# Substitutions in a minibinder against a DUF952 protein

The target was a DUF952 domain-containing protein from Bacillota.

Target sequence: MILHIVDNEEWLKAKDKGIYAPSSLESDGFIHCSTKEQVIEVANFLFKGHTGLVLLCIDSNKVKAKIIYEDLYETGKLYPHIYGSLHADAVFKVINFELKKDGTFNFPKEIDDIAL

Starting binder sequence: MLSPEEEEELRRERNRRILRRAAEKAVDLYLENGGSLDEMIEEPEGSEEPPAKALVEVARERLQ

Computed backbone of the complex, before any changes:
């Protein structure tokens, strides 16, 4: 399983169309994803204070585009990147990503219950 | 034809541009949500990772 942080309204539009193609595909060439061990740190660095987010839980085996693990930040940590559009049927769970009062994120316990 | 070293440097340069873009977007969103550039620069210890440093760098440049 890999995770993706996205605005809920953006996801709902993509789900209705059956395909998700965020602006990062055009600007960066890929969709930015995280493992469950990476997601909170990424959220707190890049999405601090941002409301209305969801986590997409993605079945890597259903992703048609190439997934490449890359050390984007040059820290020795590899992050999953999807090099193409994401079909909505690869997303098996959507978790509300709640913001704490201090503008940081808590780890959703729903993720620990996933066997992927 | 590029050497392996030249290919690696191009990859690092691409990664730096992508990180910078992500940091600029993150700063924009933080400001839209009522944050301040001064608060961004004063991030807690442990914010020395490249994504956090990129955020501080963007915030400092915008204060100039």
């Amino acid at each position: 399983m890999i995770l993706h942080i996205v605005d809920n309204e953006e996801w709902l539009k993509a789900k209705d169309k059956g395909i998700y193609a965020p602006s990062s595909l055009e600007s960066d060439g890929f969709i930015h994803c995280s493992t469950k061990e990476q997601v909170i740190e990424v959220a707190n660095f890049l999405f601090k204070g941002h409301t209305g987010l969801v986590l997409l839980c993605i079945d890597s085996n259903k992703v048609k585009a190439k997934i490449i693990y890359e050390d984007l930040y040059e820290t020795g940590k590899l992050y999953p990147h999807i090099y193409g559009s994401l079909h909505a049927d690869a997303v098996f769970k959507v978790i509300n990503f709640e913001l704490k009062k201090d503008g940081t994120f808590n780890f959703p316990k729903e993720i620990d219950d996933i066997a992927l | 034809m590029l050497s392996p070293e030249e290919e690696e440097e191009l990859r690092r340069e691409r990664n730096r541009r992508i990180l910078r873009r992500a940091a600029e977007k993150a700063v924009d969103l933080y400001l839209e949500n009522g944050g301040s550039l001064d608060e961004m620069i004063e991030e807690p210890e442990g914010s020395e990772e490249p994504p956090a440093k990129a955020l501080v760098e963007v915030a400092r440049e915008r204060l100039q």

All structures and binding outcomes below were computational predictions, and none was measured experimentally.

## Helix 1 near target L72

Step 1 introduced N15→S in binder helix 1, where the asparagine rested against target L72. The variant ranked worse than the starting design, which remained the parent. It could not be placed reliably on the target, but serine may have been too short to reach the leucine.

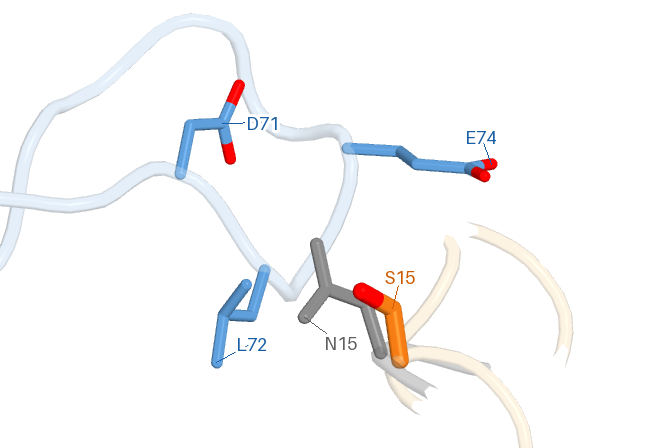
Binder N15→S, with the old side chain in gray, the new one in orange and target D71, L72 and E74 in blue. Each close-up shows one of several predicted models, with close polar atoms joined by dashes; only those that persist from model to model count as bonds in the text.

Step 2, I18→N, replaced a helix 1 isoleucine that lay against target D28, F30 and L72. The substitution was predicted to weaken binding greatly and was dropped. No dependable complex emerged, although a polar amide would plausibly suit this largely hydrophobic patch poorly.

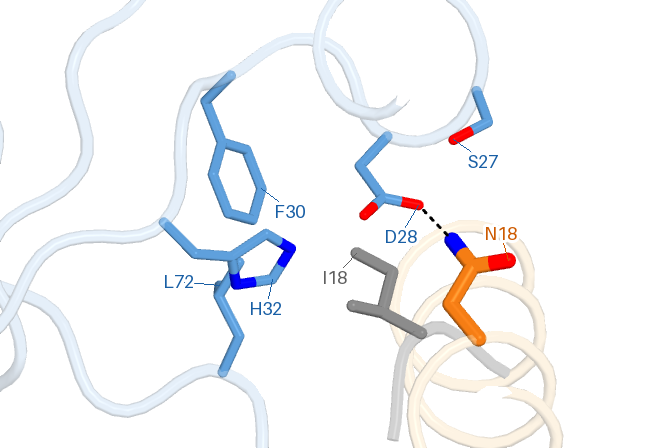
Binder I18→N with target D28, F30 and L72.

In step 3, I18→M put methionine in place of the same isoleucine. The result was far inferior to the parent by the score, and its placement was uncertain. Hydrophobicity alone thus seemed insufficient, and the compact, branched shape of isoleucine may have mattered.

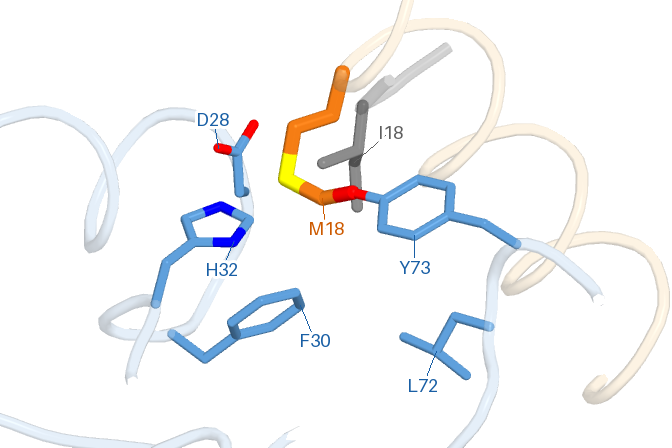
Binder I18→M beside target D28, F30, L72 and Y73.

## Around target F45 and L46

Step 4 made A52→I in helix 3, at an alanine touching target F45. The modelled interaction got weaker, so alanine stayed. The bound arrangement was unresolved, leaving crowding by the larger side chain as one possible cause.

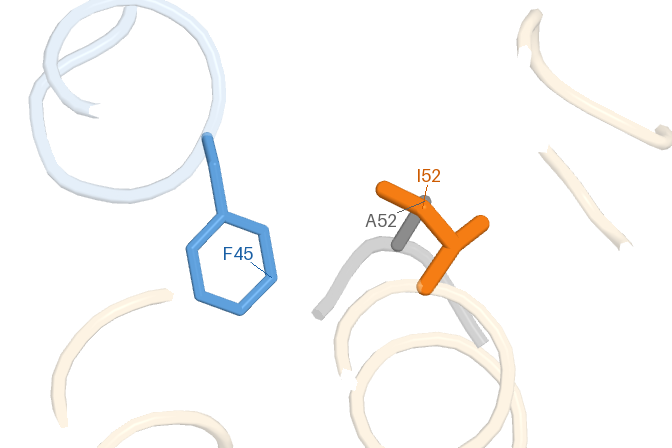
Binder A52→I with target F45.

Step 5, A22→L, enlarged a helix 1 residue that only grazed target L46. This design ranked better and became the parent. The leucine reached target H32, F45 and L46, while binder L19 gained contact with target F45 and binder R21 formed a hydrogen bond to target S27. Leucine probably buried nonpolar surface that alanine had left uncovered.

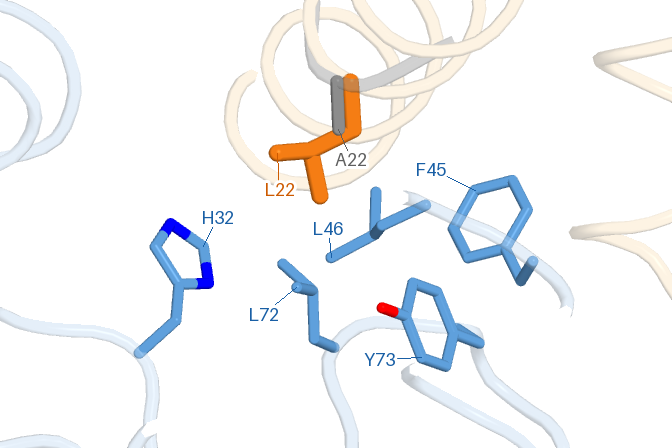
Binder A22→L among target H32, F45, L46 and Y73.

## Polar contacts along helix 1

In step 6, R21→P removed an arginine that lay against target S27, hydrogen-bonded to it and formed a salt bridge with target D28. Predicted binding weakened sharply, and the parent was retained. No reliable pose was obtained. Besides lacking the charged group, proline cannot donate a backbone hydrogen bond and may have distorted helix 1.

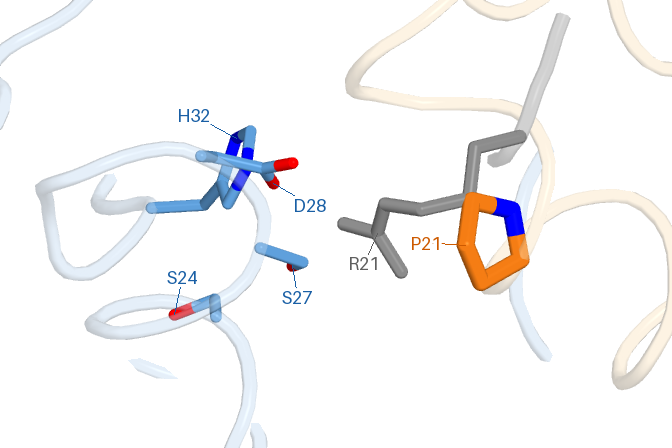
Binder R21→P, overlaid on the parent's pose, with target S27 and D28.

Step 7 tested R14→V at an arginine that made a salt bridge with target E70 and a hydrogen bond to target Y83. The variant ranked far worse and was set aside. Its contacts could not be assigned with confidence, but valine presumably lacked both the reach and the polarity for this site.

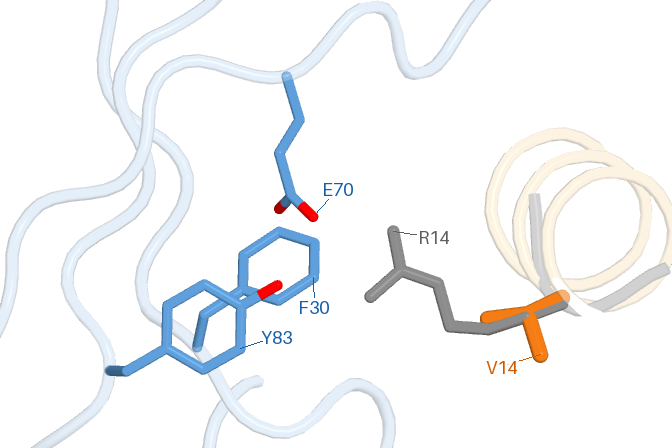
Binder R14→V, overlaid on the parent's pose, with target F30, E70 and Y83.

## Helix 3 at target F45 and Y73

Step 8, P51→I, changed a proline seated against the rings of target F45 and Y73. The ranking was essentially unchanged, and proline was kept. Isoleucine touched target F45 and L46 instead. Binder E49 and A52 gained contact with target F45 as binder L19 and L22 lost it, suggesting that packing was merely redistributed.

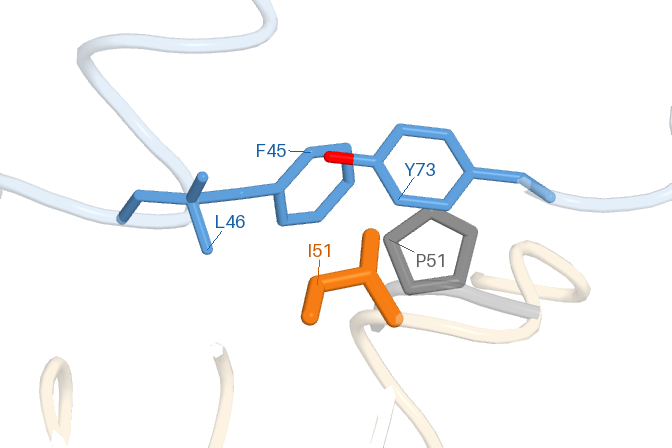
Binder P51→I with target F45, L46 and Y73.

Step 9 replaced the same proline through P51→L. This variant was inferior by the score and was not carried forward. Leucine met the same target residues as isoleucine had, so the local contacts did not explain the difference. Changes along helix 1 may have contributed: new hydrogen bonds formed to the target backbone, but binder R14 lost target E70 and Y83, and binder I18 left target L72.

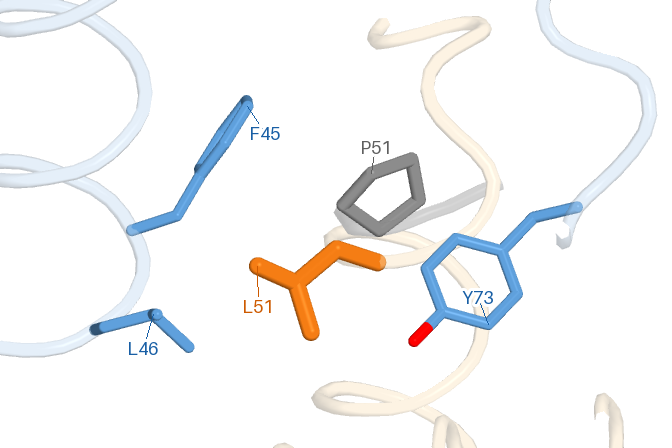
Binder P51→L with target F45, L46 and Y73.

## Basic residues near target D28

Step 10 introduced R21→V at the arginine that engaged target S27 and D28. The modelled interaction weakened, and the parent stood. Valine made no lasting target contact, and binder L22 lost touch with target F45. Since both valine and proline fell short here, the arginine's polar contacts probably contributed in their own right.

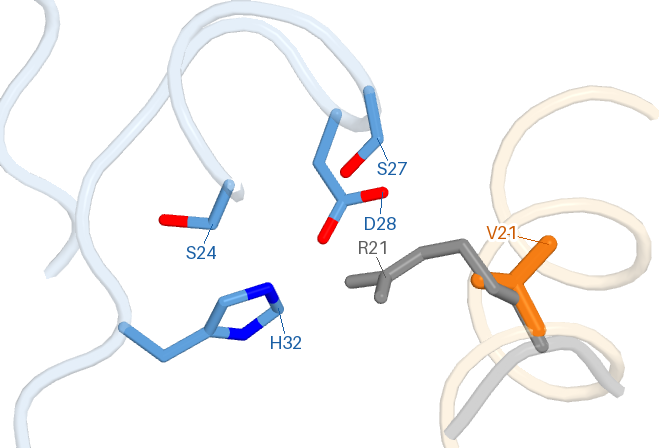
Binder R21→V near target S24, S27 and D28.

In step 11, R14→K exchanged the arginine paired with target E70 and Y83 for another basic residue. The two designs ranked about equally, and arginine remained. Lysine hydrogen-bonded to the backbone of target D28 instead. Together with the valine result, this suggested that a long, positively charged donor mattered more than any particular partner.

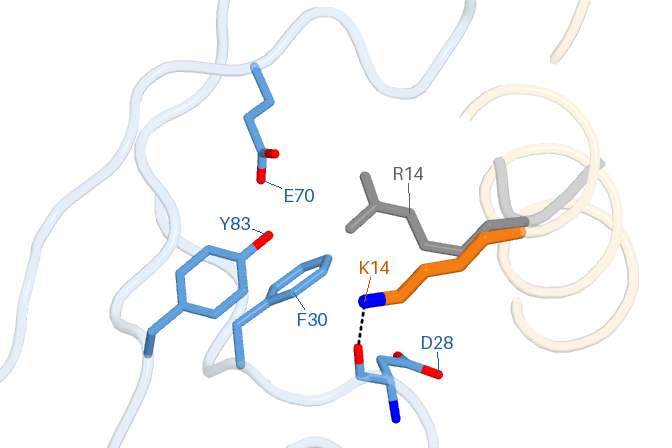
Binder R14→K with target D28, E70 and Y83.

## Target F45 and the loop bearing Y73

Step 12, P44→Y, altered a helix 2 proline that had no persistent contact with the target. The substitution was predicted to strengthen binding and was adopted. Tyrosine lay against target F45, and the added aromatic packing was a likely source of the gain. Helix 1 contacts also shifted, with binder R14 trading target E70 for the backbone of target D28, and binder I18 moving from target L72 to Y73.

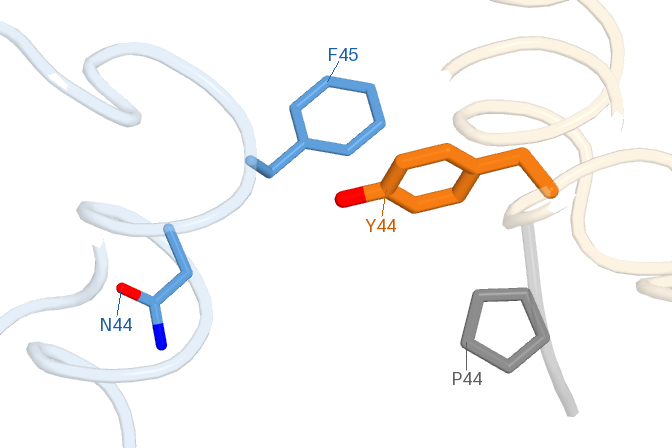
Binder P44→Y with target N44 and F45, the earlier binder overlaid on the new pose.

Step 13 made L19→I at a helix 1 leucine that leaned on target Y73. Superior by the score, this variant became the parent. Isoleucine kept the same partner, while binder I18 returned to target L72, binder L29 reached target H50 and binder E49 met target T75. The benefit may therefore have come from a subtle reseating of the binder.

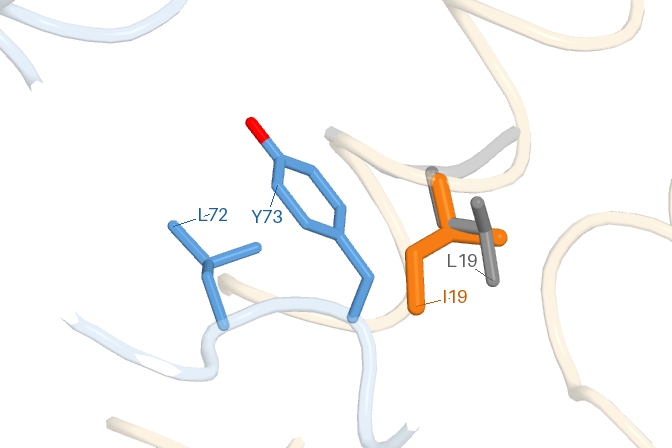
Binder L19→I beside target L72 and Y73.

In step 14, E49→L replaced a loop glutamate that touched target T75 and sat near the like charge of target E41. Predicted binding hardly changed, so the substitution was not kept. Leucine only brushed target E74 and T75, and binder I18 lost target L72. Any relief of repulsion may have been offset by poorer packing.

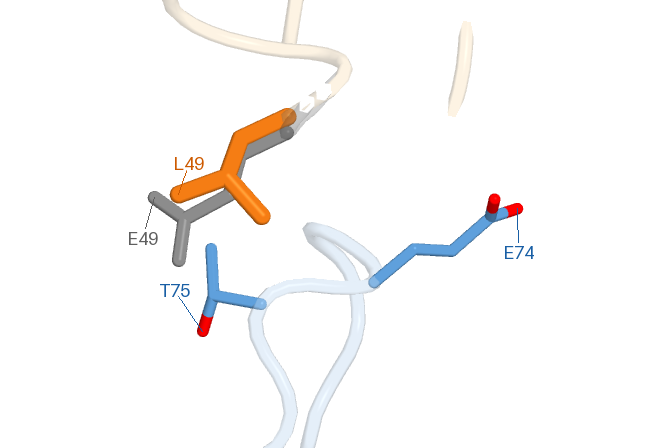
Binder E49→L with target E74 and T75.

## Along target F45 to H50

Step 15, A26→W, placed a large ring system where a helix 1 alanine met target L46. The design ranked far worse and was discarded. Tryptophan contacted target F45 and L46, but binder L29 and Y30 lost target F47 and K48, respectively. Its bulk probably displaced this stretch of helix from the target loop.

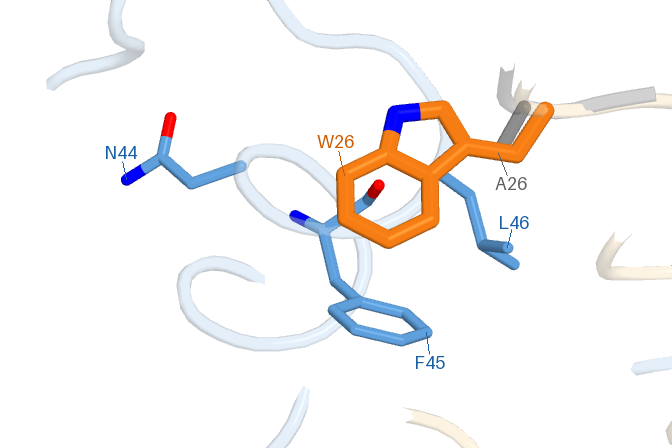
Binder A26→W with target N44, F45 and L46.

Step 16 applied Y44→D to the helix 2 tyrosine resting on target F45. The modelled interaction got weaker, and tyrosine was retained. Aspartate found no stable partner, and binder P50 and P51 lost target E74 and T75, respectively. As neither proline nor aspartate engaged the target here, the tyrosine ring appeared to be the useful feature.

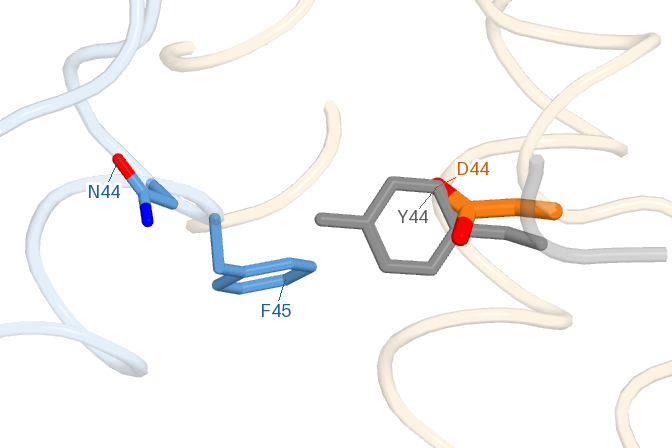
Binder Y44→D near target N44 and F45.

In step 17, L22→F enlarged the helix 1 leucine, which in this parent contacted target H32, L46 and Y73. The variant was markedly inferior by the score, so leucine stayed. Phenylalanine lay against target F45 and L46, giving up H32 and Y73. The site seemed to prefer an intermediate size, with alanine too small and a rigid ring too bulky.

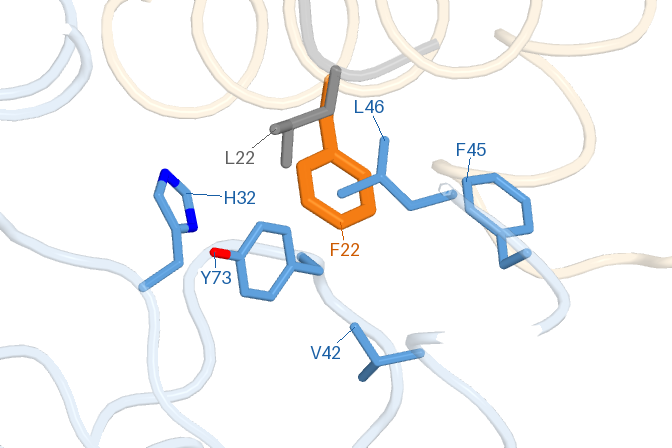
Binder L22→F among target H32, F45, L46 and Y73.

Step 18, L29→V, shortened a helix 1 side chain adjoining target F47 and H50. It ranked about level with the parent, which was kept. Valine preserved both contacts, suggesting some tolerance of aliphatic size at this position.

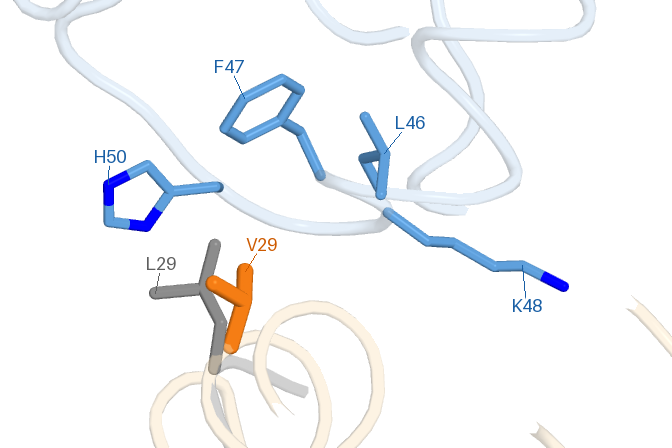
Binder L29→V with target F47 and H50.

## The interface as a whole

The best design was that of step 13, which carried A22→L, P44→Y and L19→I. It ranked far better than the starting design, and its interface was predicted with confidence.

Final binder sequence: MLSPEEEEELRRERNRRIIRRLAEKAVDLYLENGGSLDEMIEEYEGSEEPPAKALVEVARERLQ

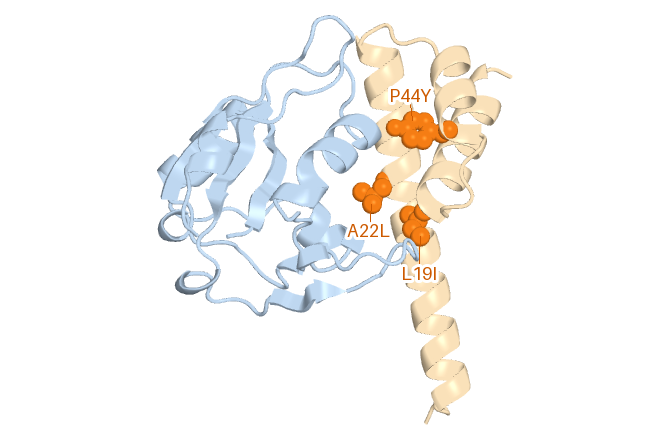
The final complex, with the target in pale blue, the binder in pale orange and side chains that differ from the start as orange spheres.

The predictions favored closely fitted hydrophobic side chains along binder helix 1: isoleucine at 18 against target D28, F30 and L72, isoleucine at 19 against target Y73, leucine at 22 among target H32, L46 and Y73, and a small residue at 26 against target L46. They also favored covering target F45 with a tyrosine at binder position 44, alongside binder P51 and L55. Near target D28, long basic side chains were preferred, with arginine at binder position 21 and either arginine or lysine at 14.

The binder tolerated valine at 29, leucine at 49 and isoleucine at 51 without a clear gain. The predictions disfavored added bulk at 26 and 52, phenylalanine at 22, leucine at 51 and aspartate at 44. They likewise argued against serine at 15, asparagine or methionine at 18, valine at either basic position, and proline at 21 within helix 1.